Student: How does a binder cover an oily patch ringed by charged and polar side chains? That is the problem at this site on a putative bacterial pre-16S rRNA nuclease.

The target is: MGRILGVDVGTRTLGLALSDEGGTVAMPLSVIRRSGLRRDIADLARLVREREVTEIVVGLPLGLDGAPGAMAEEARVVADRLAEATGLPVHRWDERLSTVAAERALLEADLSRRKRKRVVDKVAAALILQAFLDRRALGRAP

The starting nanobody is: QVQLQESGGGLVQAGGSLRLSCAASGNTFSLFYMGWYRQAPGKEREFVAAIRLYGITNYADSVKGRFTISRDNAKNTVYLQMNSLKPEDTAVYYCASVFGLYWGQGTQVTVSS

Predicted starting complex, target first:
Amino acid sequence: MGRILGVDVGTRTLGLALSDEGGTVAMPLSVIRRSGLRRDIADLARLVREREVTEIVVGLPLGLDGAPGAMAEEARVVADRLAEATGLPVHRWDERLSTVAAERALLEADLSRRKRKRVVDKVAAALILQAFLDRRALGRAP
Amino acid sequence: QVQLQESGGGLVQAGGSLRLSCAASGNTFSLFYMGWYRQAPGKEREFVAAIRLYGITNYADSVKGRFTISRDNAKNTVYLQMNSLKPEDTAVYYCASVFGLYWGQGTQVTVSS
């Protein structure tokens, strides 16, 4: 009965997506402007309670060689702090294991001409969450 | 901007079939999730089916085995084949792109008993 929260960690923003109650489809939710780690975690923990979230997925933007860059390390820190603050399962999703990285790049190229970066951030969170949901569904199917 | 145009709705008897089409325009169609949602009178809009950029599909439990979503990238069009229709499938059907950031105007499907 709970929903799953997807998080895309950026330098200035947190992109958010939320699953349906059945855990089948991700939908973009919102973008939070970052205000420091402690405040960011408090805001996310409040949202987790308000939306009855039961699991969290945080994307890890790893490089092709598997080496973590600064943003992957920041995402890992956010994931660790969310696990501590909420007590919920927090899944760290390697974006290389799906089409998320390629889709994000194409989305960013398209929107740089026409749209604000904030739209990209919450769509990126939905890409991450949907990849997680799809893998989970595949693991349940024979 | 992505623009979506649904077609193919109508009146059909229970047990019948209908095929919905959603033509998309704009640069982002072939890259993002396309899907169908529906809204019956007095109810919230609900998920029906989605197809990912690379052909992976998802279905609501209520339509599995009866509905099939597909896409034709050359025509920038997504289809929903609806078989074994039931009166409870009666709704306005909406095409959505980019996880629901863009919506069509909707097409009415009515299934008579």
């Amino acid at each position: 009965m709970g929903r799953i929260l997807g998080v895309d960690v950026g330098t200035r923003t947190l992109g958010l997506a939320l699953s349906d109650e059945g855990g089948t489809v991700a939908m973009p939710l919102s973008v939070i402007r970052r205000s420091g780690l402690r405040r960011d975690i408090a805001d996310l923990a409040r949202l987790v309670r308000e939306r009855e979230v039961t699991e969290i997925v945080v994307g890890l933007p790893l490089g092709l060689d598997g080496a973590p860059g600064a943003m992957a390390e920041e995402a890992r820190v956010v994931a660790d702090r969310l696990a501590e603050a909420t007590g919920l399962p927090v899944h760290r999703w390697d974006e290389r294991l799906s089409t998320v990285a390629a889709e994000r790049a194409l989305l960013e190229a398209d929107l740089s001409r026409r749209k604000r970066k904030r739209v990209v951030d919450k769509v990126a969170a939905a890409l991450i969450l949907q990849a997680f949901l799809d893998r989970r569904a595949l693991g349940r199917a024979p | 901007q992505v623009q979506l145009q649904e077609s193919g709705g109508g009146l059909v008897q229970a047990g019948g079939s209908l095929r919905l089409s959603c033509a998309a325009s704009g640069n982002t169609f072939s890259l993002f999730y396309m899907g169908w949602y529906r809204q019956a009178p007095g109810k919230e809009r609900e998920f029906v089916a989605a197809i990912r950029l690379y052909g992976i599909t998802n279905y609501a439990d209520s339509v599995k085995g009866r509905f099939t979503i597909s896409r034709d990238n050359a025509k920038n069009t997504v289809y929903l084949q609806m078989n074994s229709l039931k009166p409870e499938d009666t709704a306005v059907y909406y095409c959505a792109s980019v996880f629901g950031l863009y919506w069509g105007q909707g097409t009415q499907v009515t299934v008579s008993s």

Tutor: It needs to bury the hydrophobic surface while leaving polar groups with partners or water. Every structure and binding effect we discuss is computed, not measured.

Student: What comes of changing binder phenylalanine 99 to lysine, in CDR3, numbering sequentially along each chain?

Tutor: Predicted affinity falls sharply. Phe99 rests against target Pro28, Ala126, Leu127 and Gln130, whereas the lysine variant cannot be placed reliably. A charge probably suits this largely nonpolar patch poorly.

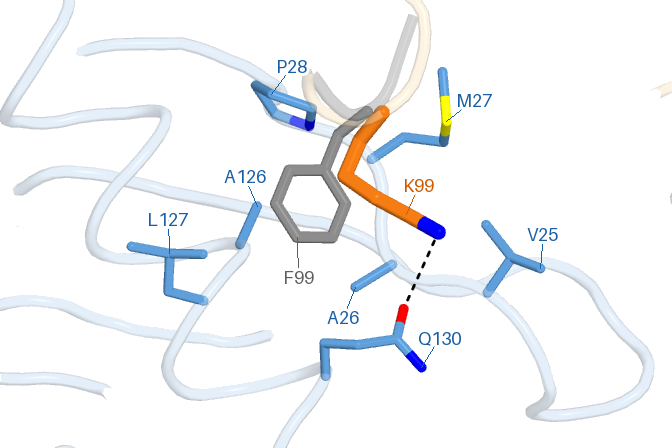
Phenylalanine 99 to lysine, with the old side chain gray, the new one orange, and target residues including Pro28, Leu127 and Gln130 blue. Throughout, dashed lines are the polar contacts of just the one model drawn; the text counts only contacts that most of the models share.

Student: And leucine 101 to aspartate, in the same loop?

Tutor: It is predicted to destabilize the complex greatly. Leu101 grazes target Val119 and Lys122; with aspartate, no dependable pose emerges. The nearby positive charge apparently cannot compensate for losing leucine.

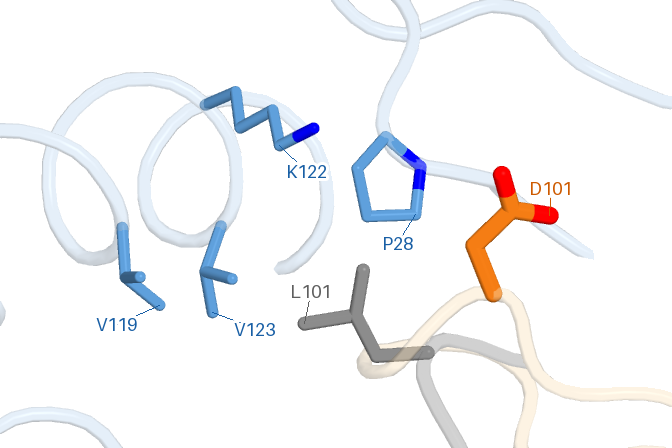
Leucine 101 to aspartate, beside target Val119 and Lys122.

Student: What about phenylalanine 29 to tyrosine in CDR1, with valine 98 to leucine and glycine 100 to serine in CDR3?

Tutor: Predicted affinity rises, and this becomes the working design. Tyr29 meets target Asp110, where phenylalanine had no steady partner. Val98 lay against target Val123; Leu98 brushes it along with Pro28, Leu107 and Val119. Ser100 keeps a light touch on target Met27 and adds Pro28.

The binder also shifts: its Tyr33 gains target Leu127 and a hydrogen bond to Glu103, and its Tyr37 reaches target Met27. No single change can take the credit.

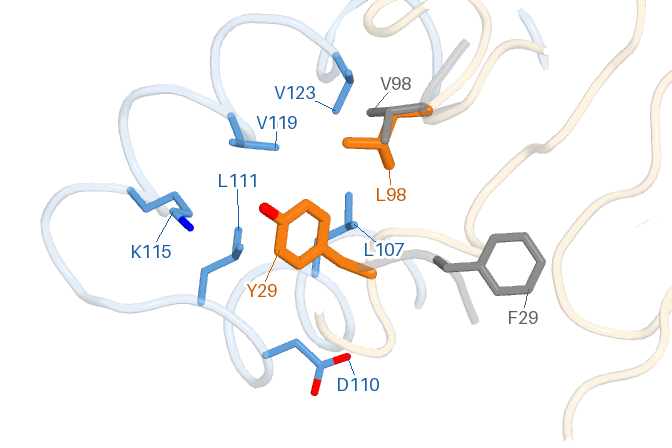
Phenylalanine 29 to tyrosine and valine 98 to leucine, near target Asp110 and Val123, with the old binder overlaid on the new pose.

Student: How does tyrosine 102 to phenylalanine fare, in CDR3?

Tutor: It is far inferior by the score. Tyr102 only skims target Val119, yet removing its hydroxyl leaves the binder's placement uncertain. The contacts don't explain this.

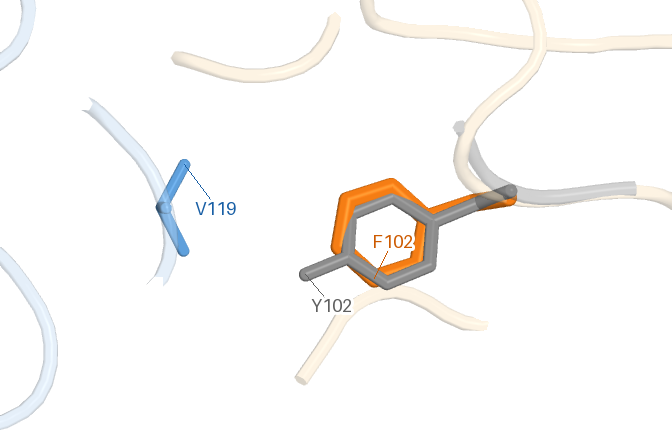
Tyrosine 102 to phenylalanine, overlaid on the earlier pose near target Val119.

Student: And leucine 101 to alanine?

Tutor: Predicted affinity decreases steeply. In the working design, Leu101 leans on target Lys122, while alanine holds no lasting contact. A methyl group is probably too short to reach lysine's hydrocarbon stem.

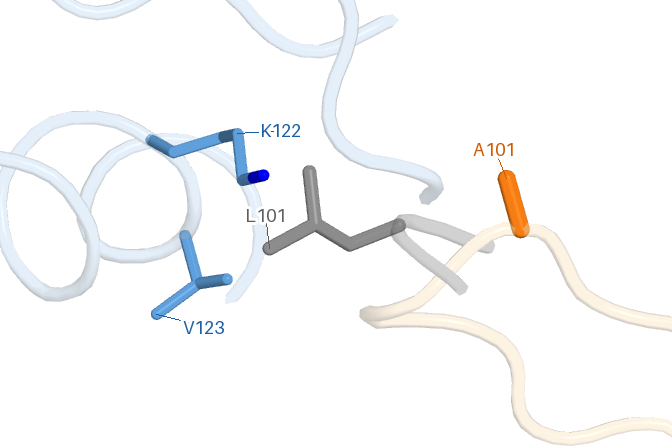
Leucine 101 to alanine, beside target Lys122 and Val123.

Student: What does phenylalanine 32 to leucine do, in CDR1?

Tutor: It is predicted to be deleterious. Leucine keeps the contact with target Leu107 and adds Glu103. New contacts appear elsewhere, including a salt bridge from binder Arg52 to target Glu103, but binder Tyr33 and Tyr37 lose those they had gained. The trade seems unfavorable.

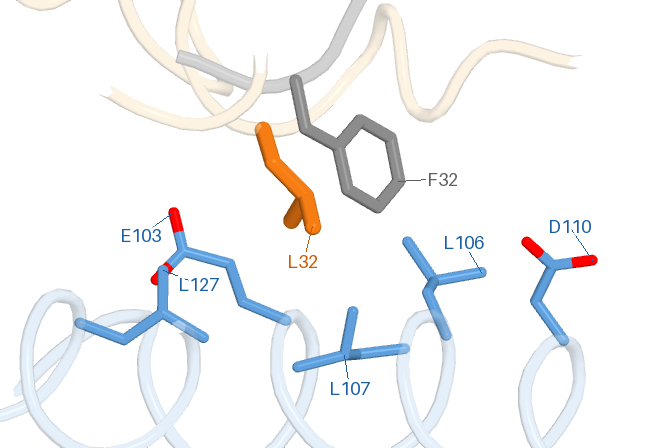
Phenylalanine 32 to leucine, near target Glu103 and Leu107.

Student: Suppose a trial combines phenylalanine 32 to isoleucine, tyrosine 33 to alanine and leucine 101 to proline?

Tutor: Predicted affinity falls a long way. The original residues engage target Leu107, Glu103, Leu127 and Lys122, and the variant has no trustworthy pose. Lost rings or proline's backbone constraint could be responsible.

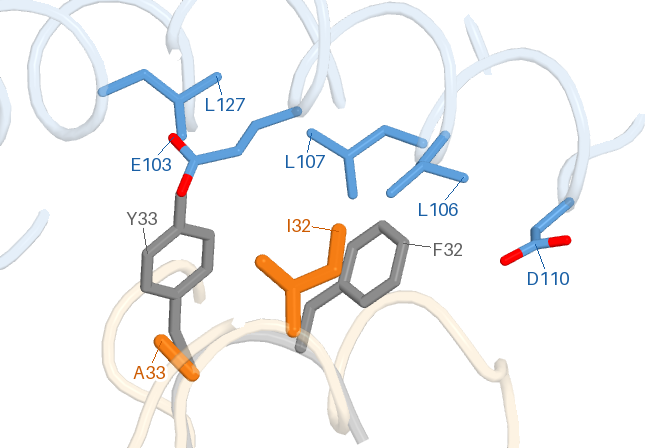
Phenylalanine 32 to isoleucine and tyrosine 33 to alanine, near target Glu103, Leu107 and Leu127.

Student: And tyrosine 33 to asparagine alone, in CDR1?

Tutor: That is inferior by the score. Tyr33 contacts target Glu103 and Leu127, but Asn33 finds no steady partner, and binder Leu101 loses target Lys122. A small amide seems unable to replace the ring.

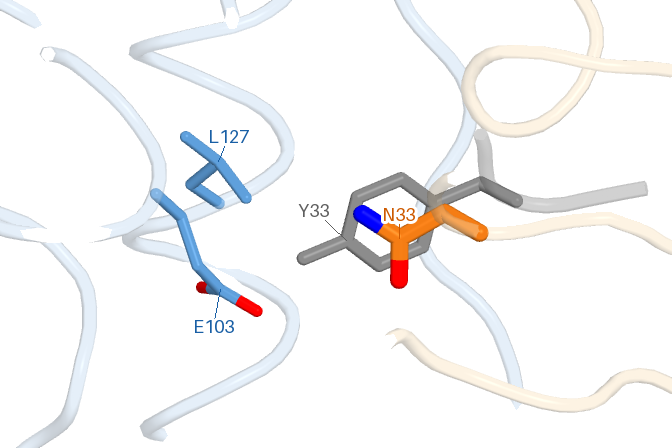
Tyrosine 33 to asparagine, beside target Glu103 and Leu127.

Student: What about tyrosine 29 to asparagine?

Tutor: It is predicted to be strongly deleterious. Tyr29 sits against target Asp110, and with asparagine the binder has no clear placement. The ring may support the contact or the loop's shape.

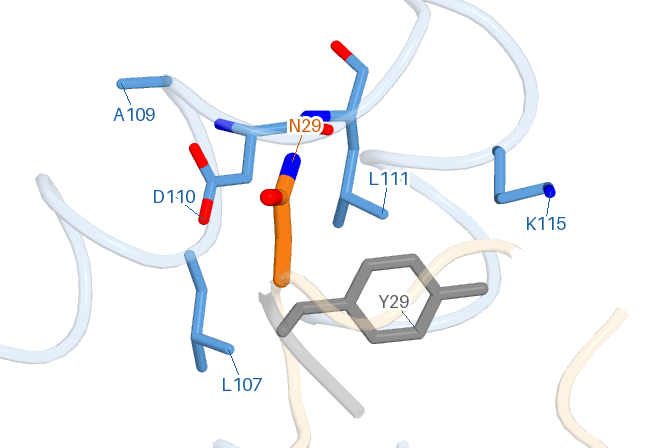
Tyrosine 29 to asparagine, overlaid on the earlier pose near target Leu107 and Asp110.

Student: And tyrosine 33 to phenylalanine?

Tutor: Predicted affinity increases, and the change joins the working design. The ring trades target Glu103 and Leu127 for Val25 and Gln130, while binder Phe32 picks up target Leu127. The hydrogen bond to Glu103 goes, so, given the asparagine result, the ring appears to matter more than hydrogen bonding.

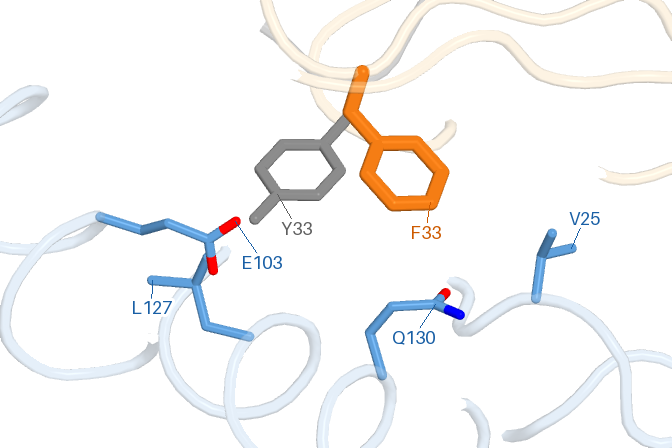
Tyrosine 33 to phenylalanine, among target Val25, Glu103, Leu127 and Gln130.

Student: What follows from threonine 28 to serine in CDR1, alanine 50 to leucine in CDR2, and leucine 101 to tyrosine?

Tutor: Together they are predicted to destabilize the complex severely. On the target, Ser28 gains a hydrogen bond to Asp110, Leu50 adds a light touch on Gln130, and Tyr101 adds Val119. However, binder Phe32 exchanges target Leu107 and Leu127 for Leu106, and binder Phe33 leaves target Val25. That rearrangement may outweigh the gains.

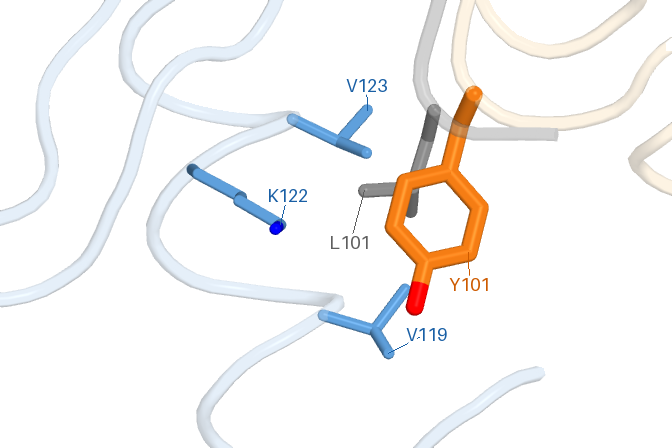
Leucine 101 to tyrosine, beside target Val119, Lys122 and Val123.

Student: How about tyrosine 54 to glycine in CDR2, serine 100 to glycine and leucine 101 to valine?

Tutor: Predicted affinity decreases greatly. Binder position 54 has no steady contact either way, Gly100 loses the light touches on target Met27 and Pro28, and Val101 meets target Val119 instead of Lys122. Framework Phe47 also loses target Asp20 and Thr24. The individual effects cannot be separated.

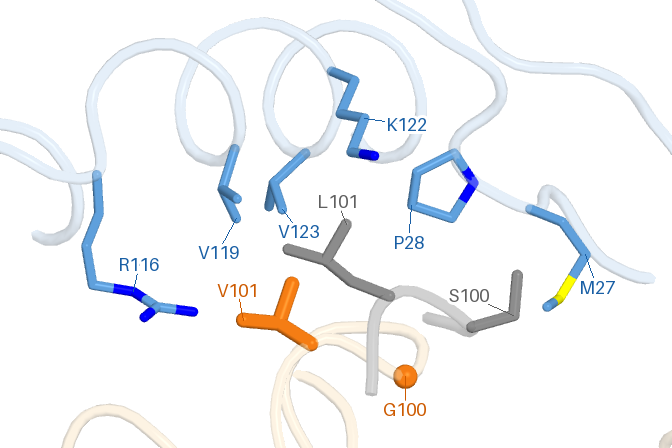
Leucine 101 to valine and serine 100 to glycine, near target Met27, Pro28, Val119 and Lys122.

Student: And leucine 101 to isoleucine?

Tutor: By the score, it is far inferior. The side chain moves from target Lys122 to Pro28 and Val123. Despite some gains elsewhere, binder Phe33, Tyr37 and Phe47 lose target Val25, Met27 and Asp20, respectively. Since these side chains are isomers, shape probably matters beyond hydrophobicity.

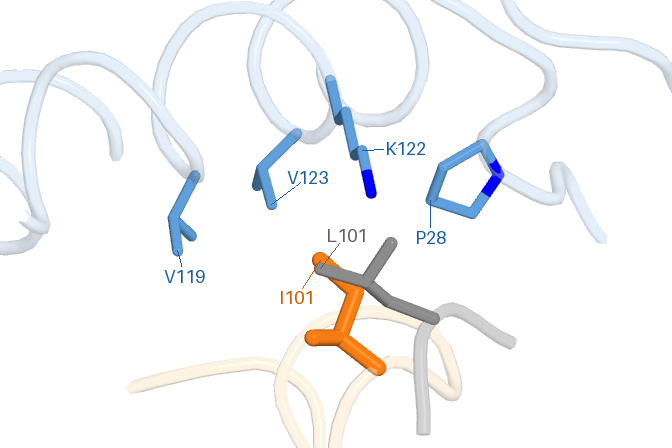
Leucine 101 to isoleucine, near target Pro28, Lys122 and Val123.

Student: What does arginine 52 to histidine do, in CDR2?

Tutor: Predicted affinity falls steeply. Arg52 lies against target Gln130 and forms a salt bridge with Asp134; the variant yields no convincing pose. Histidine, shorter and mostly neutral, probably cannot sustain that pairing.

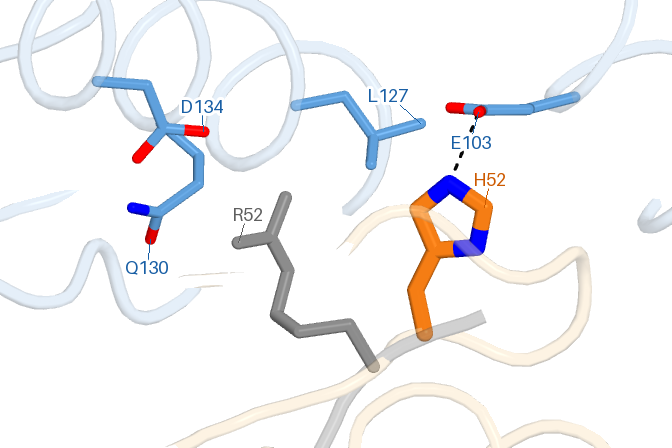
Arginine 52 to histidine, beside target Gln130 and Asp134.

Student: And tyrosine 29 to asparagine, now that the binder carries Phe33?

Tutor: It is again predicted to be highly deleterious. Here Tyr29 only brushes target Leu107 and Asp110, while Asn29 settles against Asp110. Yet binder Tyr37, Phe47 and Asn58 lose target Met27, Asp20 and Thr24, suggesting an indirect effect on how the binder sits.

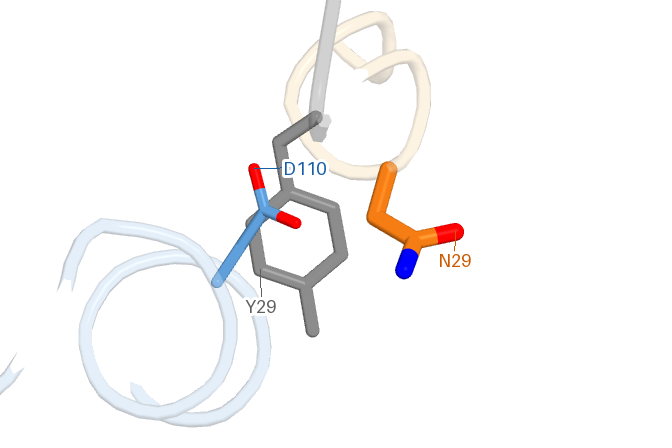
Tyrosine 29 to asparagine beside target Asp110, with the old binder overlaid on the new pose.

Student: What about phenylalanine 32 to isoleucine, leucine 98 to lysine and phenylalanine 99 to isoleucine?

Tutor: Predicted affinity decreases sharply, and no reliable pose remains. The original residues cover much of the target's hydrophobic patch, including Pro28, Leu107, Val123 and Leu127. Removing rings while adding a charge plausibly spoils that fit.

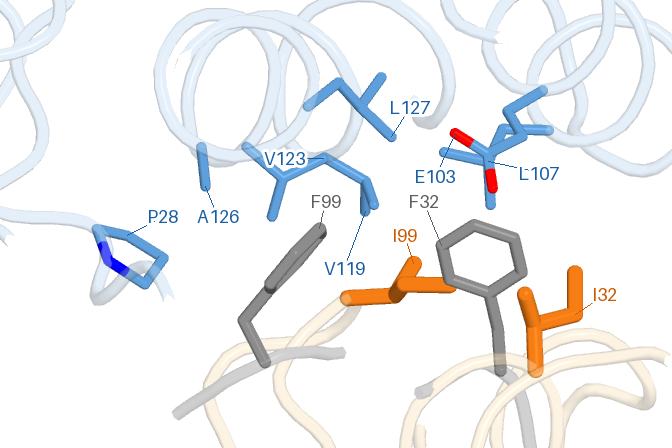
Phenylalanine 99 to isoleucine and phenylalanine 32 to isoleucine, overlaid on the earlier pose near target Pro28, Leu107 and Leu127.

Student: And phenylalanine 33 to histidine, asparagine 58 to arginine in CDR2, and tyrosine 102 to methionine?

Tutor: The combination is much inferior by the score. His33 keeps target Gln130 but loses Val25, Arg58 retains target Thr24, and Met102 loses the touch on target Val119. The pose shifts, and binder Phe99 loses target Ala26 and Gln130, which may contribute.

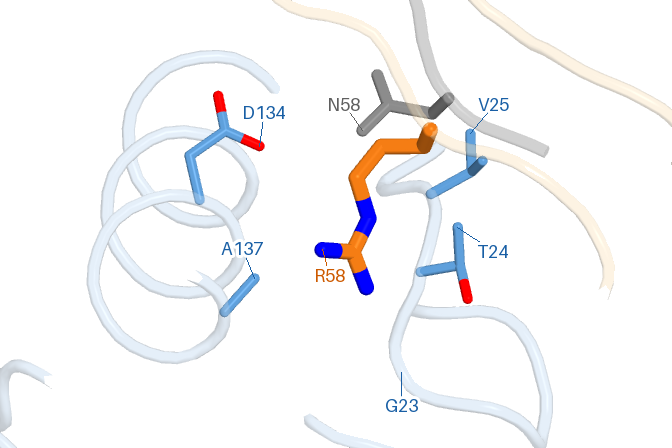
Asparagine 58 to arginine, near target Thr24, Val25 and Asp134.

Student: How do tyrosine 29 to leucine, phenylalanine 33 to serine and arginine 52 to isoleucine fare?

Tutor: They are predicted to destabilize the complex greatly, leaving its arrangement uncertain. The ring against target Val25 and the charge paired with target Asp134 both go, as does the ring near target Asp110. Any of these losses could matter.

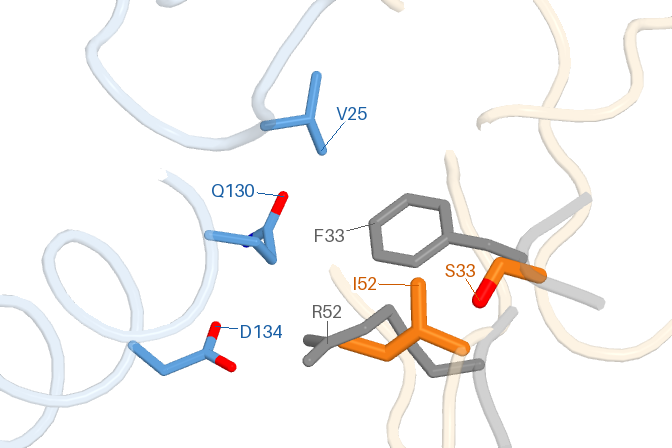
Arginine 52 to isoleucine and phenylalanine 33 to serine, overlaid on the earlier pose near target Val25, Gln130 and Asp134.

Student: Which design is best overall?

Tutor: The working design, carrying phenylalanine 29 to tyrosine, tyrosine 33 to phenylalanine, valine 98 to leucine and glycine 100 to serine. It is far superior to the start by the score, with moderate confidence in its predicted interface.

Its sequence is: QVQLQESGGGLVQAGGSLRLSCAASGNTYSLFFMGWYRQAPGKEREFVAAIRLYGITNYADSVKGRFTISRDNAKNTVYLQMNSLKPEDTAVYYCASLFSLYWGQGTQVTVSS

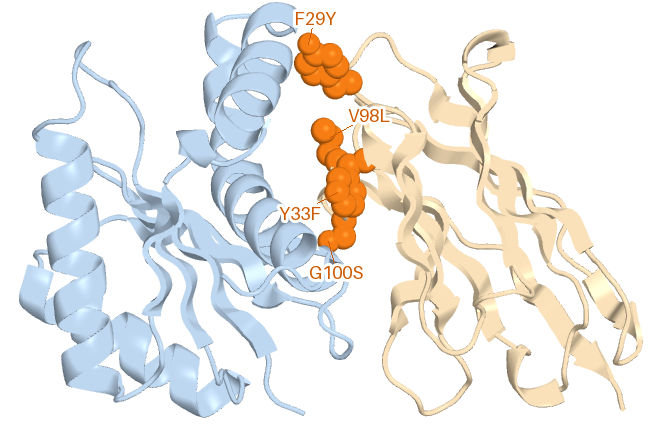
The final complex, with the target pale blue, the binder pale orange, and side chains that differ from the start as orange spheres.

Student: So what does this target want from a binder?

Tutor: The predictions favor an aromatic center: binder Phe99 against target Pro28, Val123, Ala126 and Leu127, binder Phe32 against target Leu107 and Leu127, and binder Phe33 against target Val25 and Gln130. Framework Tyr37 and Phe47 extend the cover over target Met27 and Val25.

At the rim, they favor a long, positive side chain, Arg52, for target Asp134, and leucine's particular shape at binder position 101 for target Lys122. They also favor keeping binder Tyr29 and Tyr102, despite their light contacts. They argue against shrinking the central rings, putting charge at binder positions 99 or 101, and adding peripheral contacts at the expense of central packing.